User: The target is a bacterial helix-turn-helix transcriptional regulator: MNRIRDLREDRDLRQIDVSKGTGIDQKTLSNYETGKTNPDSYSIIKLAEFFQVSTDYLLGYSTISIKNHQNVINRLERIEQELSEIKKAIQNS

The starting antibody Fv, numbered sequentially along each chain, is: VH: QVQLVQSGAEVKKPGSSVKVSCKASGYTFTRYWISWVRQAPGQGLEYLGIIFPGNGVANYNEKFKGRVTITADKSTSTAYMELSSLRSEDTAVYYCARVPYHAGGPNTGMDVWGQGTMVTVSS VL: DVVMTQSPLSLPVTLGQPASISCRSSQSLLDSDGDTWLYWFQQRPGQSPRRLIYKASNRASGVPDRFSGSGSGTDFTLKISRVEAEDVGVYYCMQSNQWPLTFGQGTKLEIK

Predicted complex (target, then binder):
Amino acid sequence: MNRIRDLREDRDLRQIDVSKGTGIDQKTLSNYETGKTNPDSYSIIKLAEFFQVSTDYLLGYSTISIKNHQNVINRLERIEQELSEIKKAIQNS
Amino acid sequence: QVQLVQSGAEVKKPGSSVKVSCKASGYTFTRYWISWVRQAPGQGLEYLGIIFPGNGVANYNEKFKGRVTITADKSTSTAYMELSSLRSEDTAVYYCARVPYHAGGPNTGMDVWGQGTMVTVSS
Amino acid sequence: DVVMTQSPLSLPVTLGQPASISCRSSQSLLDSDGDTWLYWFQQRPGQSPRRLIYKASNRASGVPDRFSGSGSGTDFTLKISRVEAEDVGVYYCMQSNQWPLTFGQGTKLEIK
């Protein structure tokens, strides 16, 4: 099950906004959102570029956007550093 | 700071073409639309079209389809509007404007405008 | 195309007094989610337009609270509670409910 509707609604976008941002006509987009038809590879790429997510995330095969993968790694590294600093502060007090 | 800086004024002859640039800074160029709007001297605003630079998809007001081409260069964060087959009634100030789109936020319309580019068409 | 009609086209106002500008659309600007796709822009003499109000009633960042927008469906109003000298310029409504986007013809606000 694709995430096209979820991604559009999360961004407070109308179907016509996505249509103008991707070149996919509004009726075709509506059919993709309901599952009546499946997007072709060109449409998948345009939609993924527009929403700034990976194609896997768009198609529902990933729970983490591939575009955000490095951001998640960076956040984990920062959290690990903060925990280490807190640990040092406790030990040195 | 978000900024759109347009190319300088142009004087053109009827039948020629003009290409106006709009350089973006202070934000992620590929994540916002760029619209183009013109204003003839002493008159109101007229919408030309829009592009999403992230994928290069452009859409045009049917009034100008066939004469106007809107493009974006991601490597320079610059959008372009080209108008061909110029006529005297195309004399106007041409503006680019950013249109926001955000996860969880509303489309708030043309939130940042360029300074405008005067295009004068005279023989 | 959705036709946007503003009135008055010229609005002389005494400093410190309120001002009111009307915008009427040829079609409803209300969508099924309850959003109203109506915007107000200000263009000061010699400057680019500036967004004042989005979605009929929401003031843009940095816009003084003396500006307010109201209305629904096809009838909209921009109000300035107390006109200041810096408010001189032309005010435009715009709709984005239907493609293409369309503007009103503008209302020139002047100090008399």
């Amino acid at each position: 099950m694709n995430r096209i509707r979820d991604l559009r609604e999360d961004r407070d976008l109308r179907q016509i906004d996505v249509s103008k941002g991707t070149g996919i006509d509004q009726k075709t987009l509506s059919n993709y959102e309901t599952g009546k038809t499946n997007p072709d590879s060109y449409s998948i790429i345009k939609l993924a570029e527009f929403f700034q997510v990976s194609t896997d995330y768009l198609l529902g095969y990933s729970t983490i956007s591939i575009k955000n993968h490095q951001n998640v790694i960076n956040r984990l590294e920062r959290i690990e550093q903060e925990l280490s600093e807190i640990k040092k502060a406790i030990q040195n007090s | 700071q978000v900024q759109l800086v347009q190319s300088g004024a142009e004087v053109k002859k009827p039948g020629s073409s003009v290409k106006v640039s709009c350089k973006a800074s202070g934000y992620t160029f590929t994540r916002y639309w760029i619209s183009w709007v013109r204003q003839a001297p002493g008159q109101g605003l007229e919408y030309l079209g829009i592009i999403f630079p992230g994928n290069g998809v452009a859409n045009y007001n049917e009034k100008f389809k066939g004469r106007v081409t809107i493009t974006a260069d991601k490597s320079t964060s610059t959008a372009y509007m080209e108008l061909s087959s110029l006529r005297s009634e195309d004399t106007a100030v041409y503006y680019c404007a950013r249109v926001p789109y955000h996860a969880g936020g509303p489309n708030t319309g043309m939130d940042v405008w360029g300074q405008g580019t005067m295009v004068t068409v005279s023989s | 195309d959705v036709v946007m009609t503003q009135s008055p086209l010229s609005l002389p106002v005494t400093l410190g007094q309120p001002a009111s500008i009307s915008c009427r659309s040829s079609q409803s600007l209300l969508d099924s989610d309850g959003d109203t796709w109506l915007y107000w822009f200000q263009q000061r003499p010699g400057q680019s337009p500036r967004r004042l109000i989005y979605k009929a009633s929401n003031r843009a960042s940095g816009v003084p609270d003396r500006f307010s927008g109201s209305g629904s469906g096809t009838d909209f109003t921009l109000k300035i509670s107390r006109v200041e000298a810096e408010d001189v310029g032309v005010y435009y409504c715009m709709q984005s409910n239907q493609w293409p986007l369309t503007f009103g013809q503008g209302t020139k606000l002047e100090i008399k």

Expert: Every structure and binding outcome here is predicted, and none is measured.

User: VH Tyr101 lies against target Arg11, Leu13 and Phe50 and hydrogen-bonds to the Phe50 backbone. Would the tyrosine 101 to histidine variant bind the target better or worse than the starting design?

Expert: Worse than the start, by prediction, so tyrosine stays. The variant has no reliable pose, but the smaller, more polar histidine probably covers this largely hydrophobic patch less well.

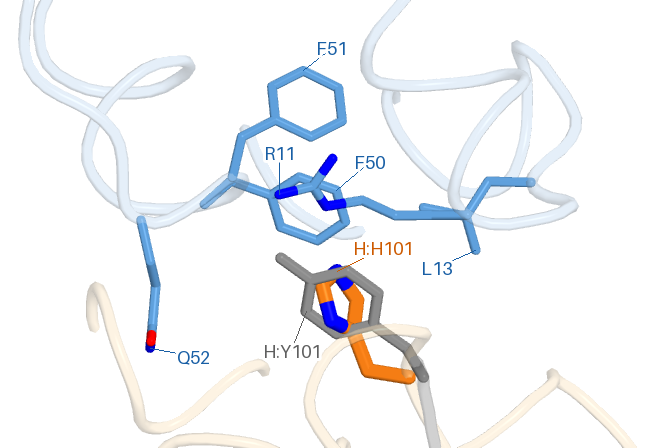
VH tyrosine 101 (gray) to histidine (orange), with target Arg11, Leu13 and Phe50 in blue. Here and below, any dashes link polar atoms that lie close in one sampled model; only those that persist from model to model count as bonds in the text.

User: VH Asn59 touches target Lys20 and hydrogen-bonds to its backbone. How does asparagine 59 to leucine alter recognition?

Expert: Predicted recognition worsens, and asparagine stays. No clear binding arrangement emerges. Leucine is similar in size, but its side chain cannot hydrogen-bond, which may explain the loss.

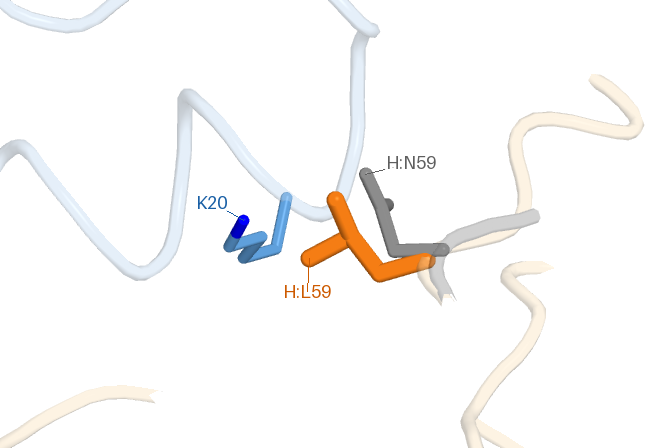
VH asparagine 59 to leucine, overlaid on the earlier pose beside target Lys20.

User: VH Arg31 touches target Gln52, and VH Val57 rests on target Gly21, Thr22 and Lys46. Is arginine 31 to aspartate with valine 57 to glutamate enhancing, neutral or detrimental?

Expert: Detrimental to predicted affinity, so neither is kept. The pose is uncertain. One substitution reverses a charge and the other puts a charge at a close contact, so either could be responsible.

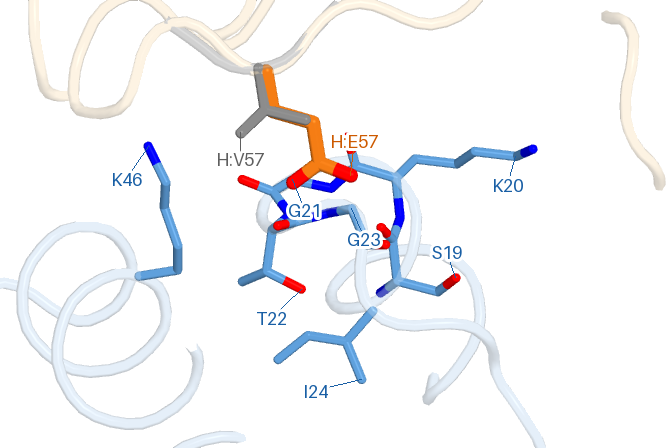
VH valine 57 to glutamate, overlaid on the earlier pose near target Gly21, Thr22 and Lys46.

User: VH Gly104, in CDR-H3, only grazes target Asp10 and Arg11. Does glycine 104 to arginine lose affinity?

Expert: No, it gains a great deal of predicted affinity and becomes the best design so far. VH Arg104 lies against target Asp12 and Arg14, with a backbone-to-backbone hydrogen bond to Asp12. The pose shifts: VH Arg31 forms a salt bridge with target Glu77, VH Trp33 reaches target Lys20, and VH His102 bonds to the target Arg11 backbone, while VH Asn55 loses its packing against target Lys46. The gain may owe as much to this repositioning as to the arginine's own contacts.

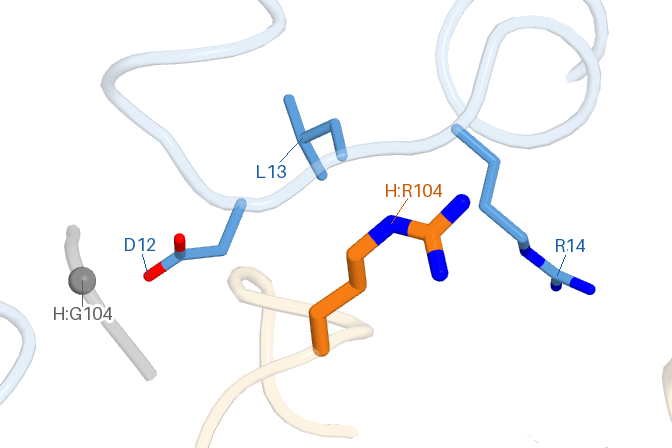
VH glycine 104 to arginine near target Asp12 and Arg14, with the earlier binder overlaid on the new pose.

User: In that design, the VH Pro106 backbone hydrogen-bonds to target Gln81. Is proline 106 to valine likely to make the binder stickier?

Expert: No, it is predicted to be far less sticky, and proline stays. The variant cannot be placed with confidence. Valine could offer the same backbone carbonyl, so proline's rigidity may be what holds CDR-H3 in shape.

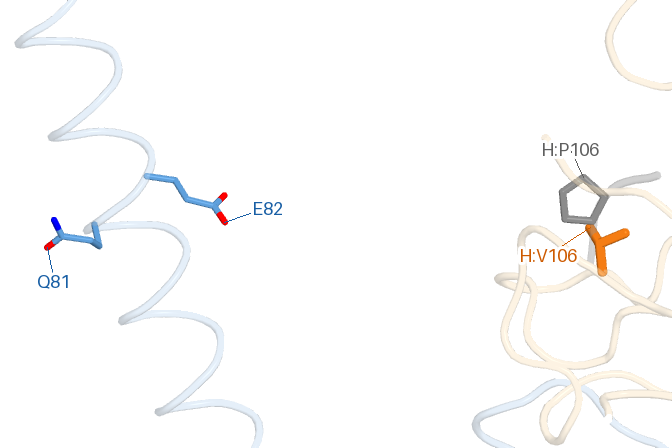
VH proline 106 to valine beside target Gln81 and Glu82.

User: VH Arg31 pairs with target Glu77. VH His102 touches target Arg11 and Arg78 and hydrogen-bonds to Glu77 and the Arg11 backbone. Does arginine 31 to methionine with histidine 102 to arginine reduce the hold?

Expert: No, the modelled hold becomes firmer, and both carry forward. VH Met31 rests against target Gln52, Asn74 and Arg78. VH Arg102 forms a salt bridge with target Asp12, although it sits near the like charge of target Arg78. VH Thr28 gains a hydrogen bond to target Glu77, while VH Pro106 and Asn107 let go of target Gln81 and Glu85. The new charge pair plausibly helps, but this design cannot separate the two substitutions.

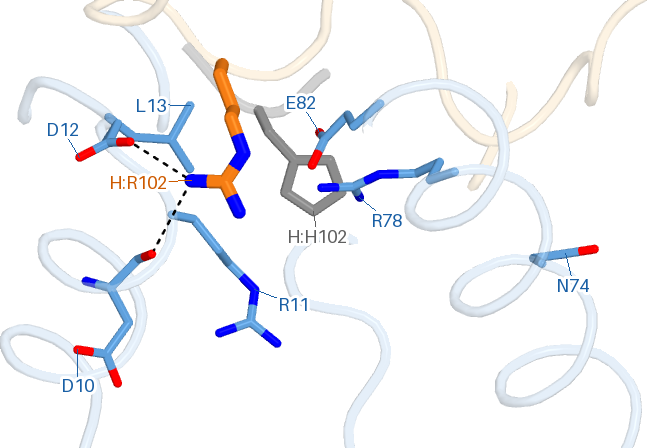
VH histidine 102 to arginine among target Arg11, Asp12 and Arg78.

User: With VH Arg102 paired to target Asp12, would a design returning arginine 102 to histidine, keeping VH Met31, bind the target better or worse?

Expert: Far worse than the best design so far, by prediction, so arginine stays. Histidine contacts target Arg11 again, but the salt bridge is gone, the pose shifts, and VH Thr28 loses target Glu77. This isolates VH Arg102 as important, probably through its charge pairing.

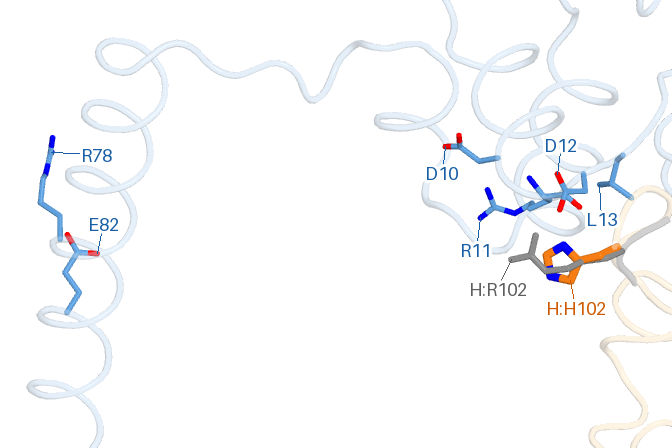
VH arginine 102 to histidine near target Arg11, Asp12 and Arg78.

User: VH Trp33, in CDR-H1, covers target Asp17, Lys20, Gly21 and Phe50. How does tryptophan 33 to phenylalanine alter recognition?

Expert: Predicted recognition improves, and phenylalanine carries forward. It keeps only target Gly21 and Phe50, so the contacts alone do not explain the gain. The smaller ring may fit more easily against these helices.

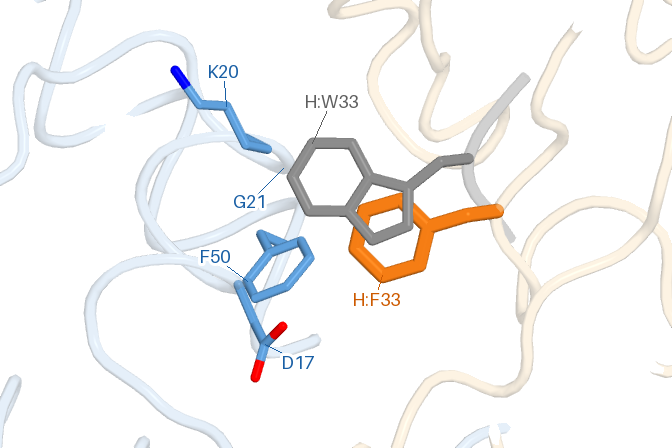
VH tryptophan 33 to phenylalanine with target Asp17, Lys20, Gly21 and Phe50.

User: VL Trp37, in CDR-L1, leans on target Arg14. How would you classify tryptophan 37 to aspartate?

Expert: Strongly detrimental to computed affinity, so tryptophan stays. No dependable pose emerges. Although aspartate complements arginine's charge, it probably cannot replace a broad aromatic face suited to packing and cation–pi attraction.

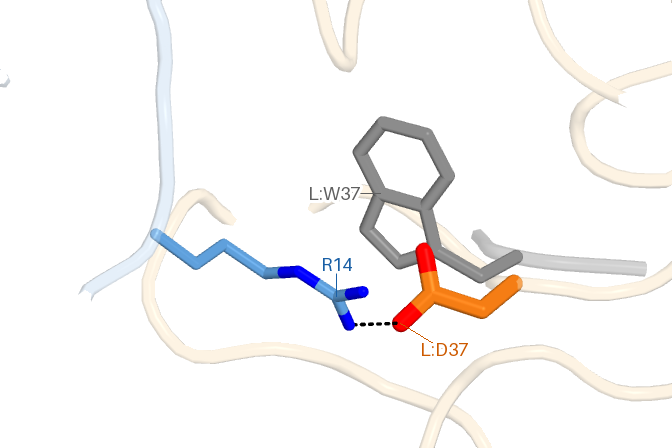
VL tryptophan 37 to aspartate beside target Arg14.

User: VH Asn55 hydrogen-bonds with target Gly21 and Lys46 and touches Glu49, while VL Asn97 just brushes target Arg14 and Ile16. Does VH asparagine 55 to lysine with VL asparagine 97 to glutamate lose affinity?

Expert: Yes, much predicted affinity is lost, and neither is kept. The pose is unresolved. Losing the VH Asn55 amide's bonds to the target backbone is a plausible cause, but the VL substitution may contribute.

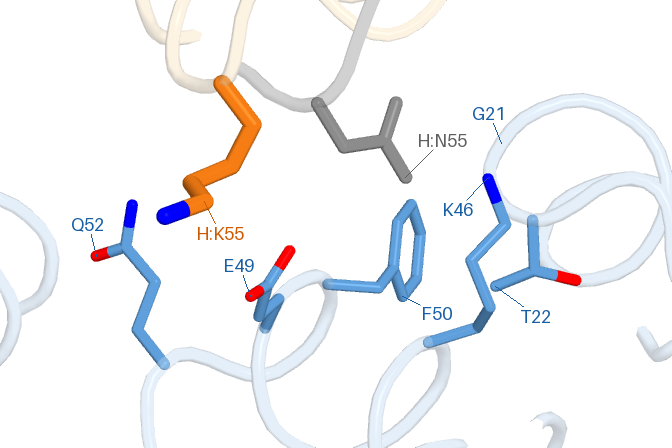
VH asparagine 55 to lysine near target Gly21, Lys46 and Glu49.

User: VH Val57, in CDR-H2, sits against target Gly21, Thr22 and Lys46. Is valine 57 to lysine likely to be stickier?

Expert: No, it is expected to be far less sticky, so valine stays. There is no trustworthy pose, but a long, positive side chain may crowd this spot or repel target Lys46.

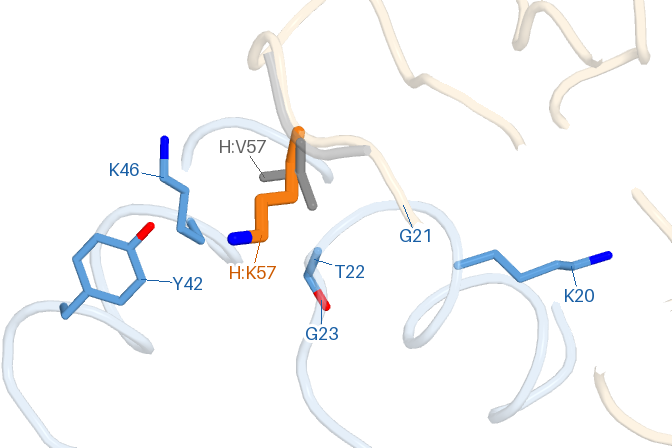
VH valine 57 to lysine near target Gly21, Thr22 and Lys46.

User: VL Trp99, in CDR-L3, lies along target Lys20. Does tryptophan 99 to phenylalanine reduce the hold?

Expert: Yes, the predicted hold is greatly reduced, and tryptophan stays. Phenylalanine still touches target Lys20, and VH Ile50 now does too, so the contacts leave the loss unexplained. The larger ring may cover the lysine better.

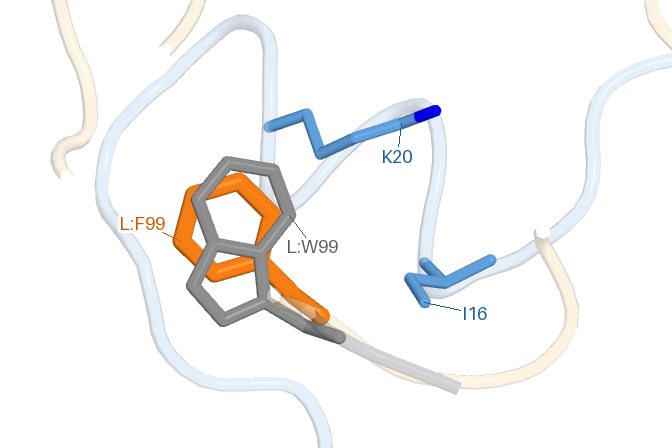
VL tryptophan 99 to phenylalanine with target Ile16 and Lys20.

User: Back at VH Val57, against target Gly21, Thr22 and Lys46, would the valine 57 to aspartate variant bind the target better or worse than the best design so far?

Expert: Far worse in the prediction, so valine again stays. Even with target Lys46 as a possible partner, no convincing pose appears. Since both charges fare badly, this spot probably prefers compact, nonpolar packing.

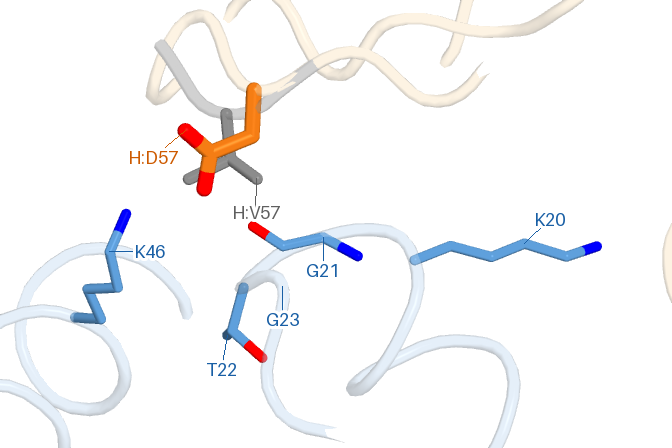
VH valine 57 to aspartate near target Gly21, Thr22 and Lys46.

User: VL Ser96, in CDR-L3, hydrogen-bonds through its backbone to target Arg14. How does serine 96 to aspartate alter recognition?

Expert: Modelled recognition improves, making this the best design so far. Aspartate keeps the backbone bond and adds salt bridges to target Arg14 and Lys20, which likely outweigh repulsion from nearby target Asp17. VH Phe33 and Ile50 now touch target Lys20, while VH Asn59 trades its packing there for a bond to the target Ser19 backbone.

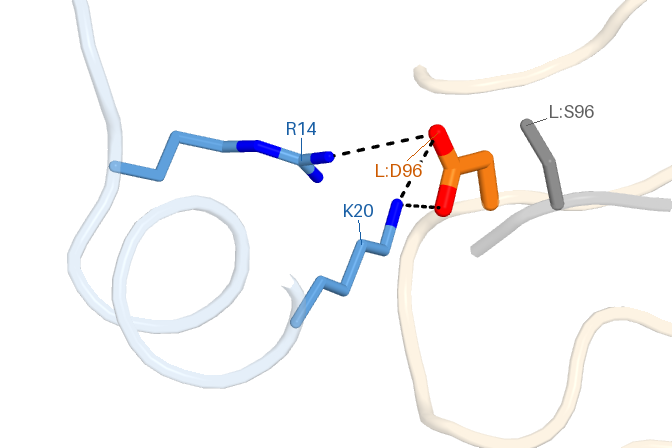
VL serine 96 to aspartate with target Arg14 and Lys20.

User: VH Tyr32 hydrogen-bonds to target Gln81. Is tyrosine 32 to asparagine enhancing, neutral or detrimental?

Expert: About neutral for predicted affinity, so tyrosine stays. Asparagine makes no steady contact, and VH Thr28 and Met31 lose target Glu77 and Asn74, respectively. However, VH Asp111 no longer sits near the like charge of target Glu85. That relief may offset the losses, or those contacts may count for little.

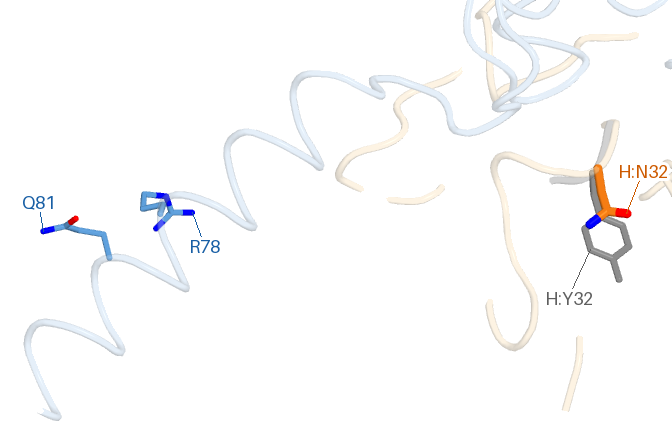
VH tyrosine 32 to asparagine near target Arg78 and Gln81.

User: VH Phe33 touches target Lys20, Gly21 and Phe50, and VH Val57 meets target Gly21, Thr22 and Lys46. Does phenylalanine 33 to histidine with valine 57 to leucine lose affinity?

Expert: Yes, computed affinity falls sharply, and neither is kept. The binder's placement is uncertain. Histidine may be too polar or leucine too bulky, and their effects cannot be separated here.

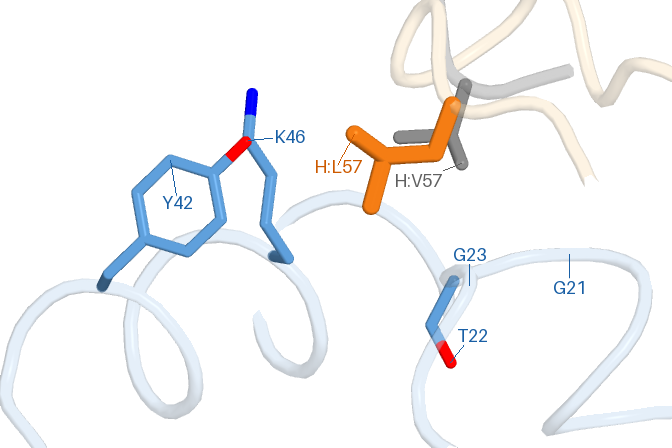
VH valine 57 to leucine near target Gly21, Thr22 and Lys46.

User: With VH Phe33 still against target Lys20, Gly21 and Phe50, is phenylalanine 33 to tyrosine likely to be stickier?

Expert: No, it is predicted to be less sticky, so phenylalanine stays. Tyrosine adds a hydrogen bond to the target Asp17 backbone and keeps Lys20 and Phe50, but leaves Gly21. VH Met31 also loses target Asn74, and VH Arg104 loses target Arg14. Accommodating the hydroxyl seems to cost more than its bond repays.

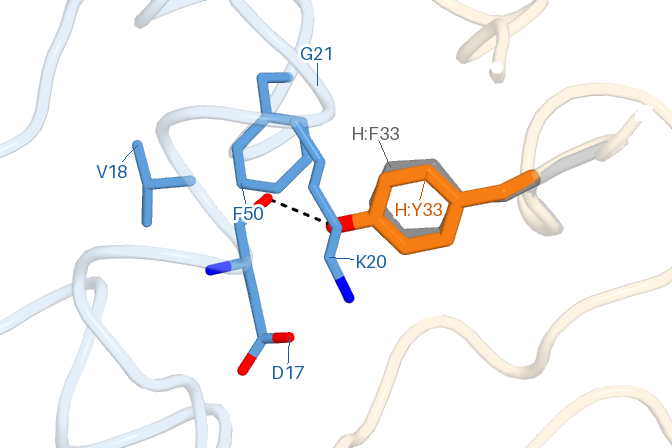
VH phenylalanine 33 to tyrosine with target Asp17, Lys20, Gly21 and Phe50.

User: Which design is best overall?

Expert: It combines VH arginine 31 to methionine, tryptophan 33 to phenylalanine, histidine 102 to arginine and glycine 104 to arginine with VL serine 96 to aspartate. It is predicted to bind far better than the start: VH: QVQLVQSGAEVKKPGSSVKVSCKASGYTFTMYFISWVRQAPGQGLEYLGIIFPGNGVANYNEKFKGRVTITADKSTSTAYMELSSLRSEDTAVYYCARVPYRARGPNTGMDVWGQGTMVTVSS VL: DVVMTQSPLSLPVTLGQPASISCRSSQSLLDSDGDTWLYWFQQRPGQSPRRLIYKASNRASGVPDRFSGSGSGTDFTLKISRVEAEDVGVYYCMQDNQWPLTFGQGTKLEIK

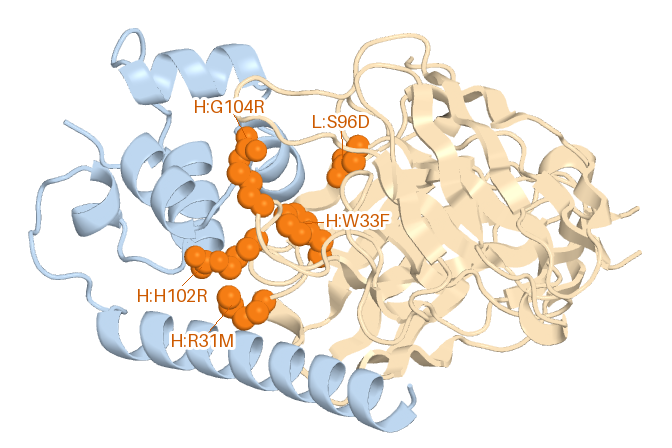
The final complex, with the target pale blue, the binder pale orange and side chains that differ from the start as orange spheres.

User: What does this target want from a binder?

Expert: The predictions favor arginines at VH 102 and 104 against the target's Asp12 loop, and aspartate at VL 96 pairing with target Arg14 and Lys20. Those two basic residues also take aromatic cover from tryptophans at VL 37 and 99. Around target Phe50, the favored rings are tyrosine at VH 101 and phenylalanine at VH 33. In CDR-H2, the preferred designs keep asparagines at VH 55 and 59 for bonds to the target backbone, with a compact valine at VH 57. VH 32 appears more tolerant.

The predictions argue against either charge at VH 57, larger rings at VH 33, shrinking the VL tryptophans, and replacing VH Pro106. A nearby opposite charge or an extra hydrogen bond does not appear to make up for lost packing.